# Editing a minibinder against an Agarivorans DUF4156 protein

The target is a DUF4156 domain-containing protein from Agarivorans.

Target sequence: MKKTLLVASAIALLGACSSSAPEQNQGVMITEKSTDVVDCNILGVFNVDPQSLDSDSGKQELSQRVISLKGNAVQLIPLTTAEPELVSAHVYQCPEAS

Starting binder sequence: SLKEKIERIADLIVRKGGDELRRKMSSLSEEARRKALIIIAFRIYNQQYGGDEKLPELPSELSEEELEALKIIQAFLKRNPPSPEEIREAVERQ

Predicted structure:
């Protein structure tokens, strides 16, 4: 007589990293996906030490550098496997809701 | 190689731009123009062929001259976007 099956367990997985929504920092979108910047104007390129991306202060410095170039987004592009410790940052101005 | 494919797209942009692009960048060094072309060509390649290609070469921080070239090329391509067929032919010309 098993009359009650659990039906409402789907909600528990919501607070997690479900969406791939790009990180925001000081109004700067930080993304690894080219699809997040497809409609944007590229403004500059510079290199980032991937170790700096593991800290909040490093991400804040990245965002400030993007803002100094008049950008509001940055795509992080890993380099070839020969040098996995370097990342190229491509700075964009995207049409966003201000 | 990926580098060669990107360079072929850069050459396509130059051919497509013709006199208009040449005149707008005439005050800029050829090195600055080429560096900006490569960055734009890489973006075009990624948009058409998968979007997540790893960059084979590290660009340095761009000078003001290189940034001006980037602006000029990007504006031209917004008015004159290459077709997917043009891009494919440039990449696969071999």
């Amino acid at each position: 007589m098993k009359k009650t099956l659990l039906v409402a367990s789907a909600i528990a997985l919501l607070g997690a990293c479900s969406s791939s929504a790009p990180e925001q920092n000081q109004g700067v979108m930080i993304t690894e996906k080219s699809t997040d910047v497809v409609d944007c104007n590229i403004l500059g390129v510079f290199n980032v030490d991937p170790q700096s991306l593991d800290s909040d202060s490093g991400k804040q410095e990245l965002s400030q550098r993007v803002i100094s170039l008049k950008g509001n987004a940055v795509q992080l592009i890993p380099l070839t496997t020969a040098e996995p410790e370097l990342v190229s940052a491509h700075v964009y101005q995207c049409p966003e809701a201000s | 190689s990926l580098k060669e494919k990107i360079e072929r797209i850069a050459d396509l942009i130059v051919r497509k731009g013709g006199d208009e692009l040449r005149r707008k960048m005439s005050s800029l060094s050829e090195e600055a123009r080429r560096k900006a072309l490569i960055i734009i060509a890489f973006r075009i390649y990624n948009q058409q062929y998968g979007g997540d290609e790893k960059l084979p070469e590290l660009p340095s921080e761009l000078s003001e001259e290189e940034l001006e070239a980037l602006k000029i090329i990007q504006a031209f391509l917004k008015r004159n976007p290459p077709s997917p067929e043009e891009i494919r032919e440039a990449v696969e010309r071999q």

All structures and outcomes described here come from computation rather than measurement.

## L70E/Q74H

Q: In binder helix 4, L70 rests on target I42, while Q74 touches target N41 and I42 and hydrogen-bonds to the I42 backbone. How does L70E/Q74H fare?

A: The candidate ranks far lower, so the start remains the working design. No reliable placement on the target emerges. A charge beside hydrophobic I42 or a disrupted glutamine bond could each be responsible.

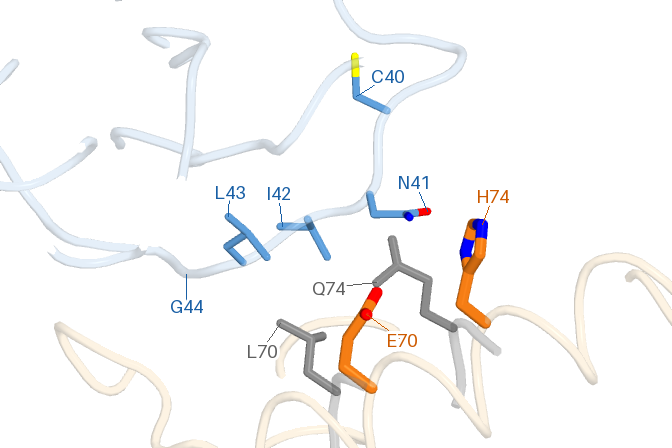
L70E/Q74H near target N41 and I42, with old side chains gray, new ones orange and target residues blue. These views use one predicted model apiece and draw its polar contacts as dashes; the discussion ignores those that don't recur across predictions.

## L55S

Q: Binder loop residue L55 contacts target I77 and L79 and forms backbone hydrogen bonds with target P78 and T80. What does L55S do?

A: The rank is about unchanged, and leucine stays. Serine gives up the hydrophobic contacts but keeps the backbone bonds, while binder D52 gains a bond to target S34. The backbone may matter more here than the leucine side chain.

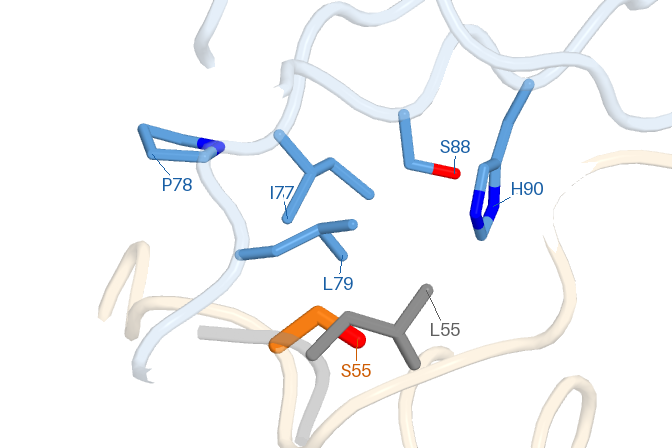
L55S beside target I77, P78 and L79.

## K54L

Q: Binder K54, in the same loop, lies against target P78 and T80. Where does K54L rank?

A: Lower than the working design. Its position on the target is too uncertain for contacts to explain why.

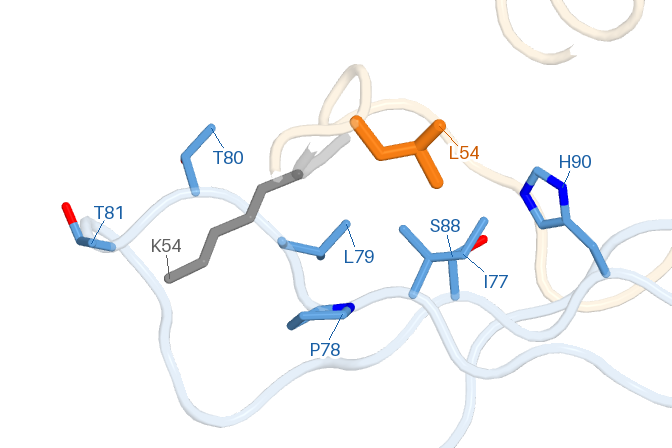
K54L, overlaid on the earlier design's pose, near target P78 and T80.

## L62S

Q: Binder loop residue L62 sits against G44 in a target strand. What follows from L62S?

A: This candidate ranks far higher and becomes the working design. Serine still touches G44 and hydrogen-bonds to the target V45 backbone through both its own backbone and its hydroxyl. A small polar residue probably suits this strand's available backbone groups. Elsewhere, binder D52, P59 and E61 gain contacts with target S34, S88 and F46, respectively, while binder L70 leaves target I42.

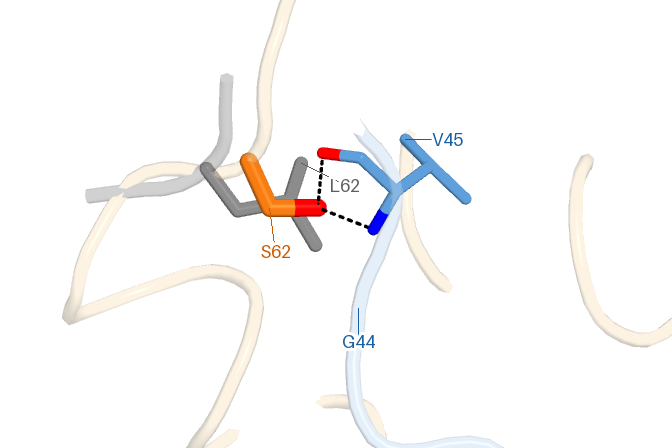
L62S beside target G44 and V45.

## K35R/S60G

Q: Binder K35, in helix 3, has no consistent target contact, and loop residue S60 only grazes target V45. How does K35R/S60G compare?

A: It ranks higher, and both edits join the working design. R35 brushes target V45, while the G60 backbone bonds to target N47 in place of binder P59. The backbones of binder G51 and P56 gain bonds to target S34 and T80. Glycine's flexibility may help the loop settle, though this candidate cannot separate the two edits.

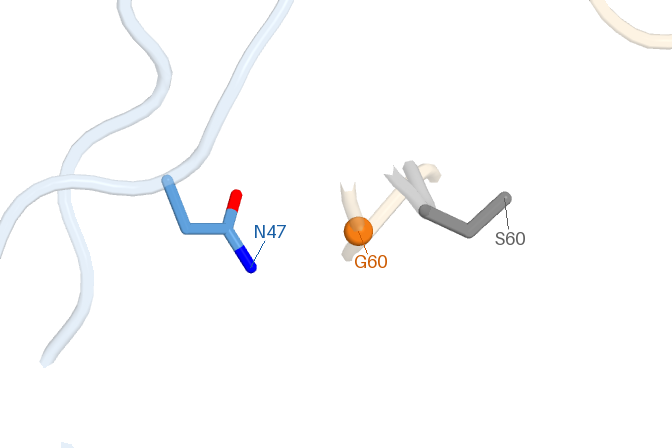
S60G beside target N47.

## D52H

Q: Binder loop residue D52 hydrogen-bonds to the backbone of target S34. What happens with D52H?

A: The candidate ranks lower. Histidine finds no lasting contact, and binder G51 also loses its bond to S34. Aspartate's compact carboxylate is probably the better hydrogen-bond acceptor for this site.

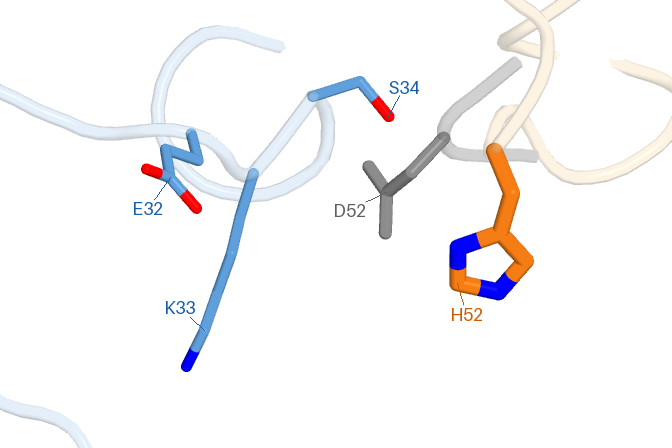
D52H near target E32, K33 and S34.

## R43L

Q: From binder helix 3, R43 hydrogen-bonds to the backbones of target V37, V38 and C40 and leans on target Y92. How does R43L do?

A: It ranks lower. Leucine contacts target I42 and Y92, but its side chain cannot donate hydrogen bonds. Hydrophobic contact apparently does not replace arginine's reach to several backbone carbonyls.

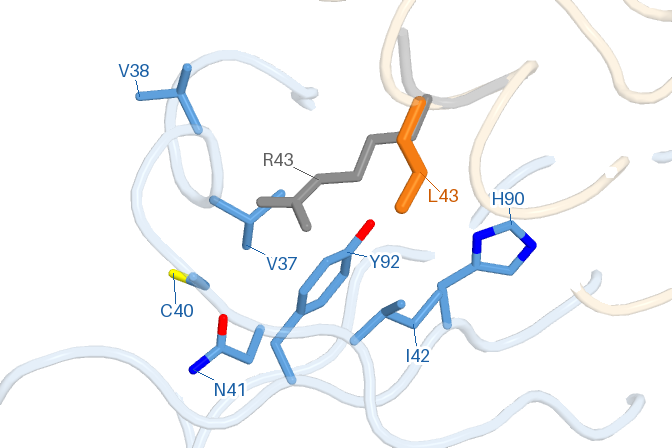
R43L among target V37, V38, C40, I42 and Y92.

## P59Y

Q: Binder loop residue P59 makes only glancing contact with target N47 and L79. What is the effect of P59Y?

A: A lower rank results, even though tyrosine settles against target L79 and L86. The added contacts do not explain this; proline's rigid ring may help shape the loop.

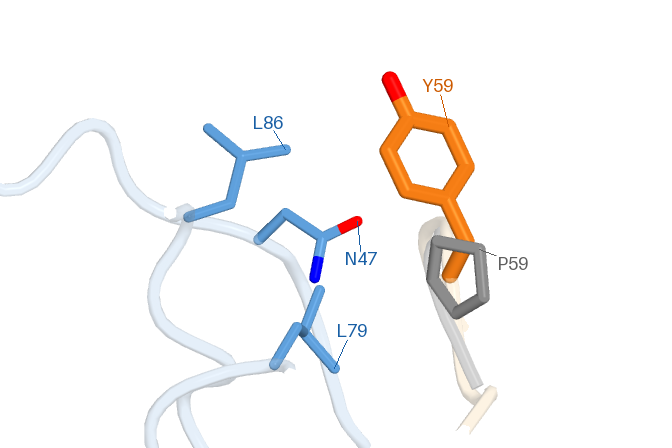
P59Y near target N47, L79 and L86.

## N46E

Q: In binder helix 3, N46 just reaches target S34. Where does N46E land?

A: It ranks about level and is not carried forward. Glutamate presses against S34 and hydrogen-bonds to target Q75, while binder G51 loses its S34 bond. These changes may cancel, or may each count for little.

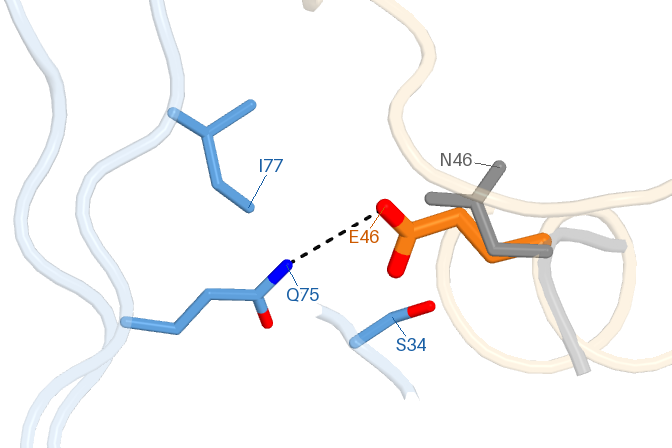
N46E near target S34, Q75 and I77.

## D52L

Q: Binder D52 still bonds to the target S34 backbone. How does the hydrophobic edit D52L fare?

A: This one ranks far lower. Leucine only skims S34, and binder P56 loses its bond to target T80. As with histidine, the likely cost is the missing carboxylate, despite new contacts from binder I39 and R43 to target I42.

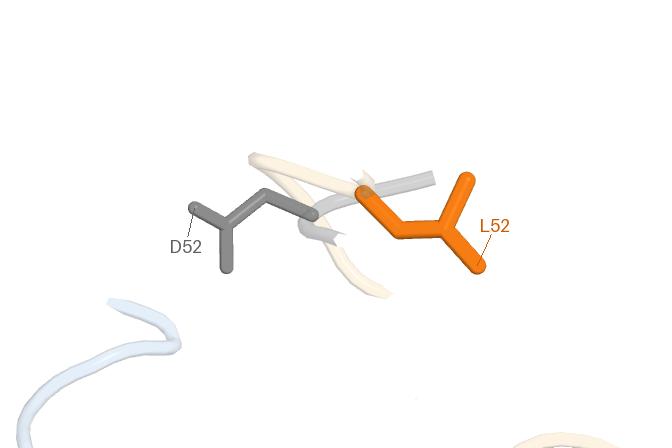
D52L, with the old binder overlaid on the new pose and no target residue near enough to draw.

## G60A

Q: The backbone of binder G60 bonds to target N47. What does adding a methyl group through G60A do?

A: The candidate ranks lower. Alanine holds no regular target contact, and the bond from binder P56 to target T80 disappears. With serine also lacking the N47 bond, this suggests a loop shape that glycine adopts most easily.

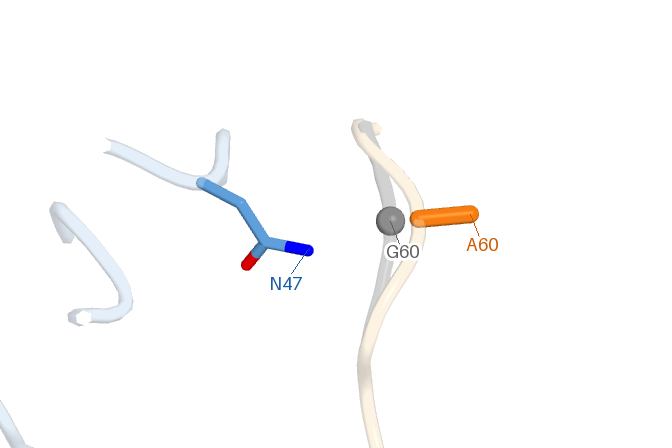
G60A beside target N47.

## Q74I

Q: In binder helix 4, Q74 touches target N41 and I42 and bonds to the I42 backbone. How does Q74I compare?

A: It ranks far lower. Isoleucine keeps contact with I42 but loses N41 and the hydrogen bond, and binder P56 loses its bond to target T80. Glutamine's amide probably matters because it satisfies the strand's backbone, even at a hydrophobic target residue.

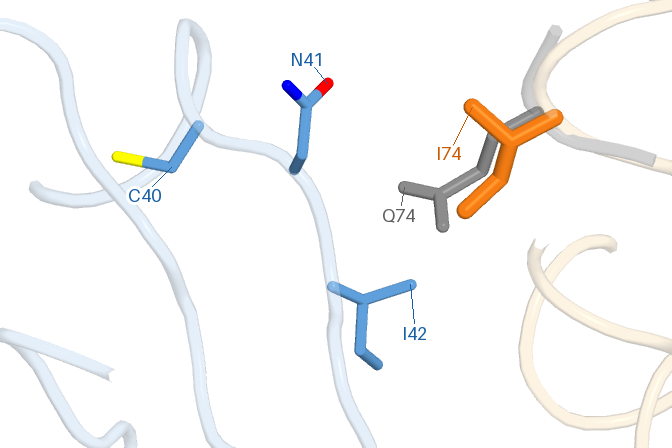
Q74I beside target C40, N41 and I42.

## K54L in the K35R/S60G/L62S background

Q: Binder K54 still lies against target P78 and T80. What does K54L do in the present working design?

A: Here it ranks far lower. Leucine keeps both contacts, but binder L55 loses its backbone pairing with those same residues, and binder G51 loses its bond to target S34. Lysine may support a loop geometry that lets its neighbor pair.

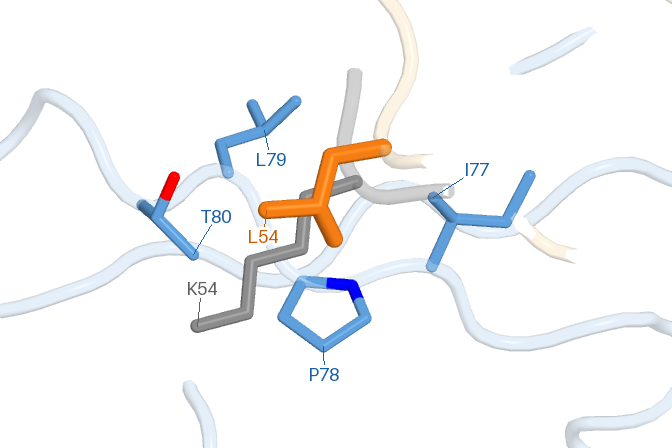
K54L beside target I77, P78, L79 and T80.

## S62P/L67I

Q: Binder S62 bonds to the target V45 backbone, and L67 in helix 4 lightly touches target L43, G44 and L69. What comes of S62P/L67I?

A: The pair ranks far lower. Proline contacts target F46 but loses the V45 bonds, while I67 keeps leucine's faint contacts. Binder D52, P56 and E61 also lose interactions. Proline, lacking both a backbone NH and a hydroxyl, is the likelier cause, although neither edit is tested alone.

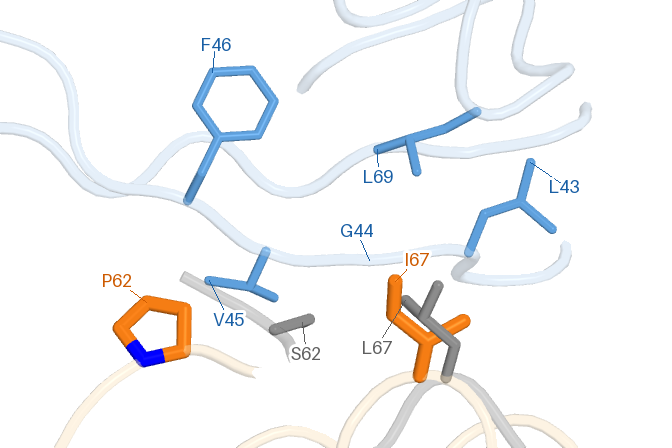
S62P/L67I near target G44, V45, F46 and L69.

## K54L/L55Y

Q: Binder K54 contacts target P78 and T80, while binder L55 pairs with their backbones and touches target L79. Where does K54L/L55Y rank?

A: Far lower than the working design. L54 retains the contacts, but Y55 merely grazes L79 and the backbone pairing is gone. K54L alone also breaks that pairing, so tyrosine's contribution is unclear.

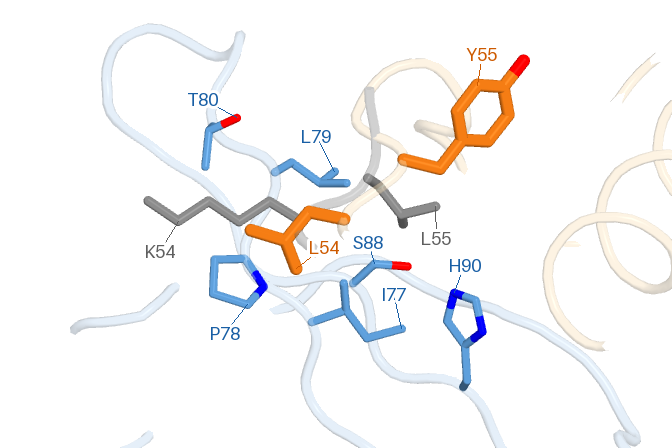
K54L/L55Y near target P78, L79 and T80.

## G51V

Q: Binder loop residue G51 bonds through its backbone to target S34. How does G51V fare?

A: The candidate ranks higher and becomes the working design. Valine gives up the bond and only brushes S34, so the contacts do not explain the gain. Its branched side chain might usefully restrict the loop.

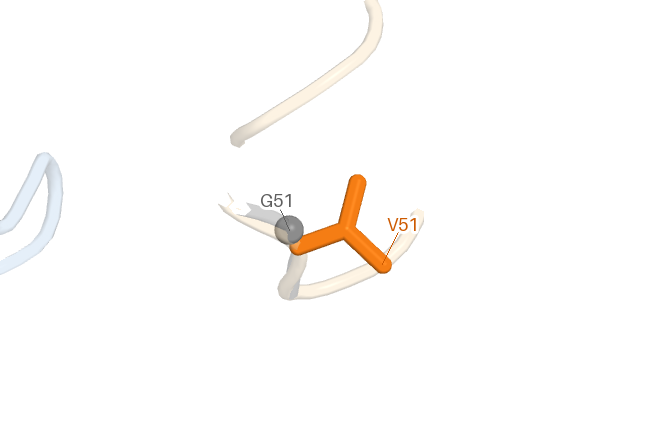
G51V, with no target residue close enough to draw.

## N46L/Q47V

Q: In binder helix 3, N46 skims target S34 and Q47 rests on target V38. What does N46L/Q47V do?

A: It ranks lower. Leucine sits against S34 and valine keeps the V38 contact, leaving no obvious interface explanation. Lost polarity or valine's poor helix propensity could contribute.

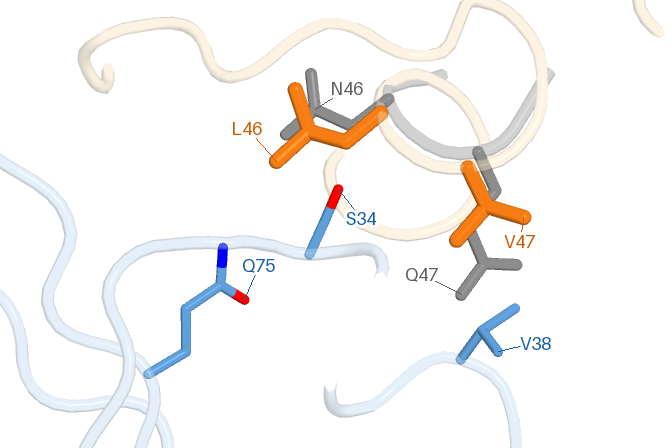
N46L/Q47V near target S34, V38 and Q75.

## V51F

Q: Binder V51 has only marginal contact with target S34. What happens with V51F?

A: Phenylalanine ranks lower, so valine stays. The contact remains marginal and offers no explanation. Since valine outranks both glycine and phenylalanine, the loop may prefer a modest, branched side chain here.

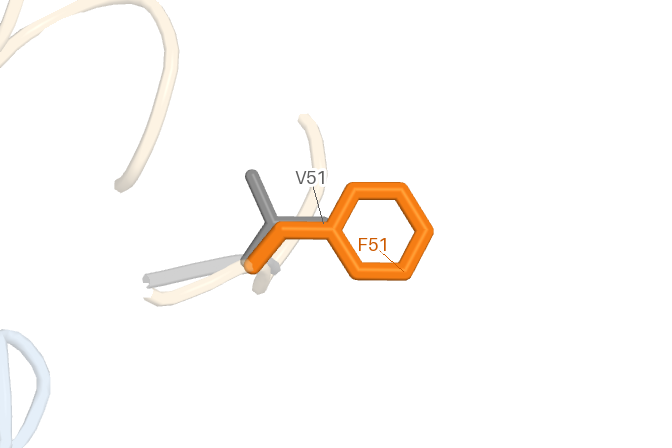
V51F, with no target residue within drawing range.

## F42N/D52P

Q: In binder helix 3, F42 lies against target I77 and H90, while loop residue D52 hydrogen-bonds to target S34. How does F42N/D52P compare?

A: This candidate ranks far lower. Neither new residue maintains a target contact, and binder L55 loses its backbone pairing with target P78 and T80. Removing the aromatic ring and the carboxylate may both hurt, but their shares cannot be separated.

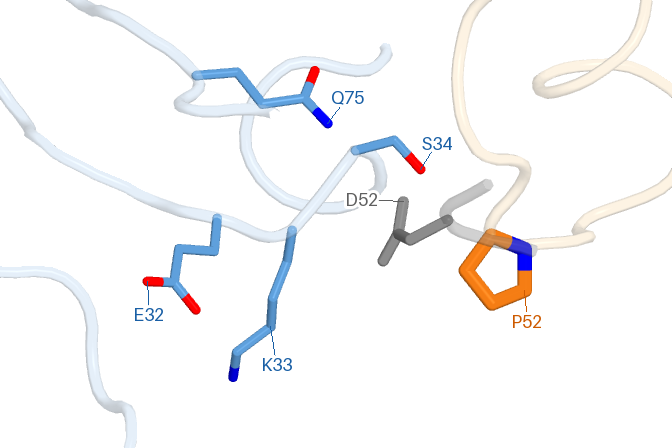
D52P near target E32, K33, S34 and Q75.

## K35R/G51V/S60G/L62S

The best design overall carries K35R/G51V/S60G/L62S. It ranks far higher than the start, and its interface is predicted with confidence.

Final binder sequence: SLKEKIERIADLIVRKGGDELRRKMSSLSEEARRRALIIIAFRIYNQQYGVDEKLPELPGESSEEELEALKIIQAFLKRNPPSPEEIREAVERQ

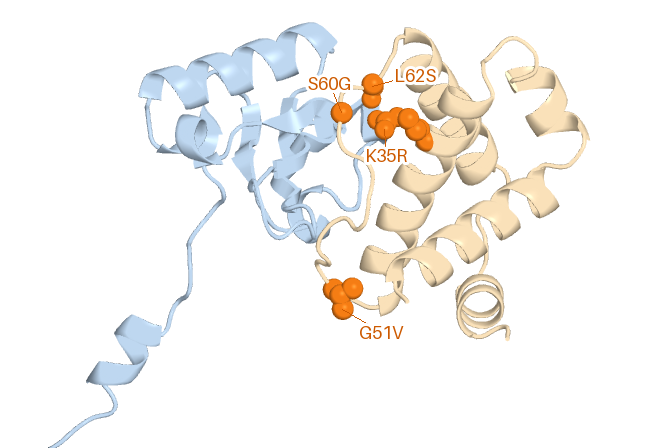
The final complex, with the target pale blue, the binder pale orange and side chains that differ from the start as orange spheres.

## What this target wants from a binder

The predictions favor hydrogen bonds to the target's backbone. On the binder, that means arginine at 43 for target V37, V38 and C40, aspartate at 52 for target S34, serine at 62 for target V45, and glutamine at 74 for target I42.

They also favor a binder loop that presents its own backbone, with glycine at 60 bonding to target N47 and position 55 pairing with target P78 and T80. Leucine and serine rank alike at 55 in the starting design. Binder V51, K54 and P59 outrank the alternatives tried, possibly by shaping the loop.

The modelled interface also places binder I39 on target V45, binder F42 on target I77 and H90, and binder Q47 on target V38, with a salt bridge from binder E61 to target R65. No candidate tests these positions, or R35, alone.

The predictions argue against replacing the hydrogen-bonding side chains with hydrophobic ones, putting leucine at 54, adding aromatic bulk at 51 or 59 and, less certainly, placing proline at 52 or 62.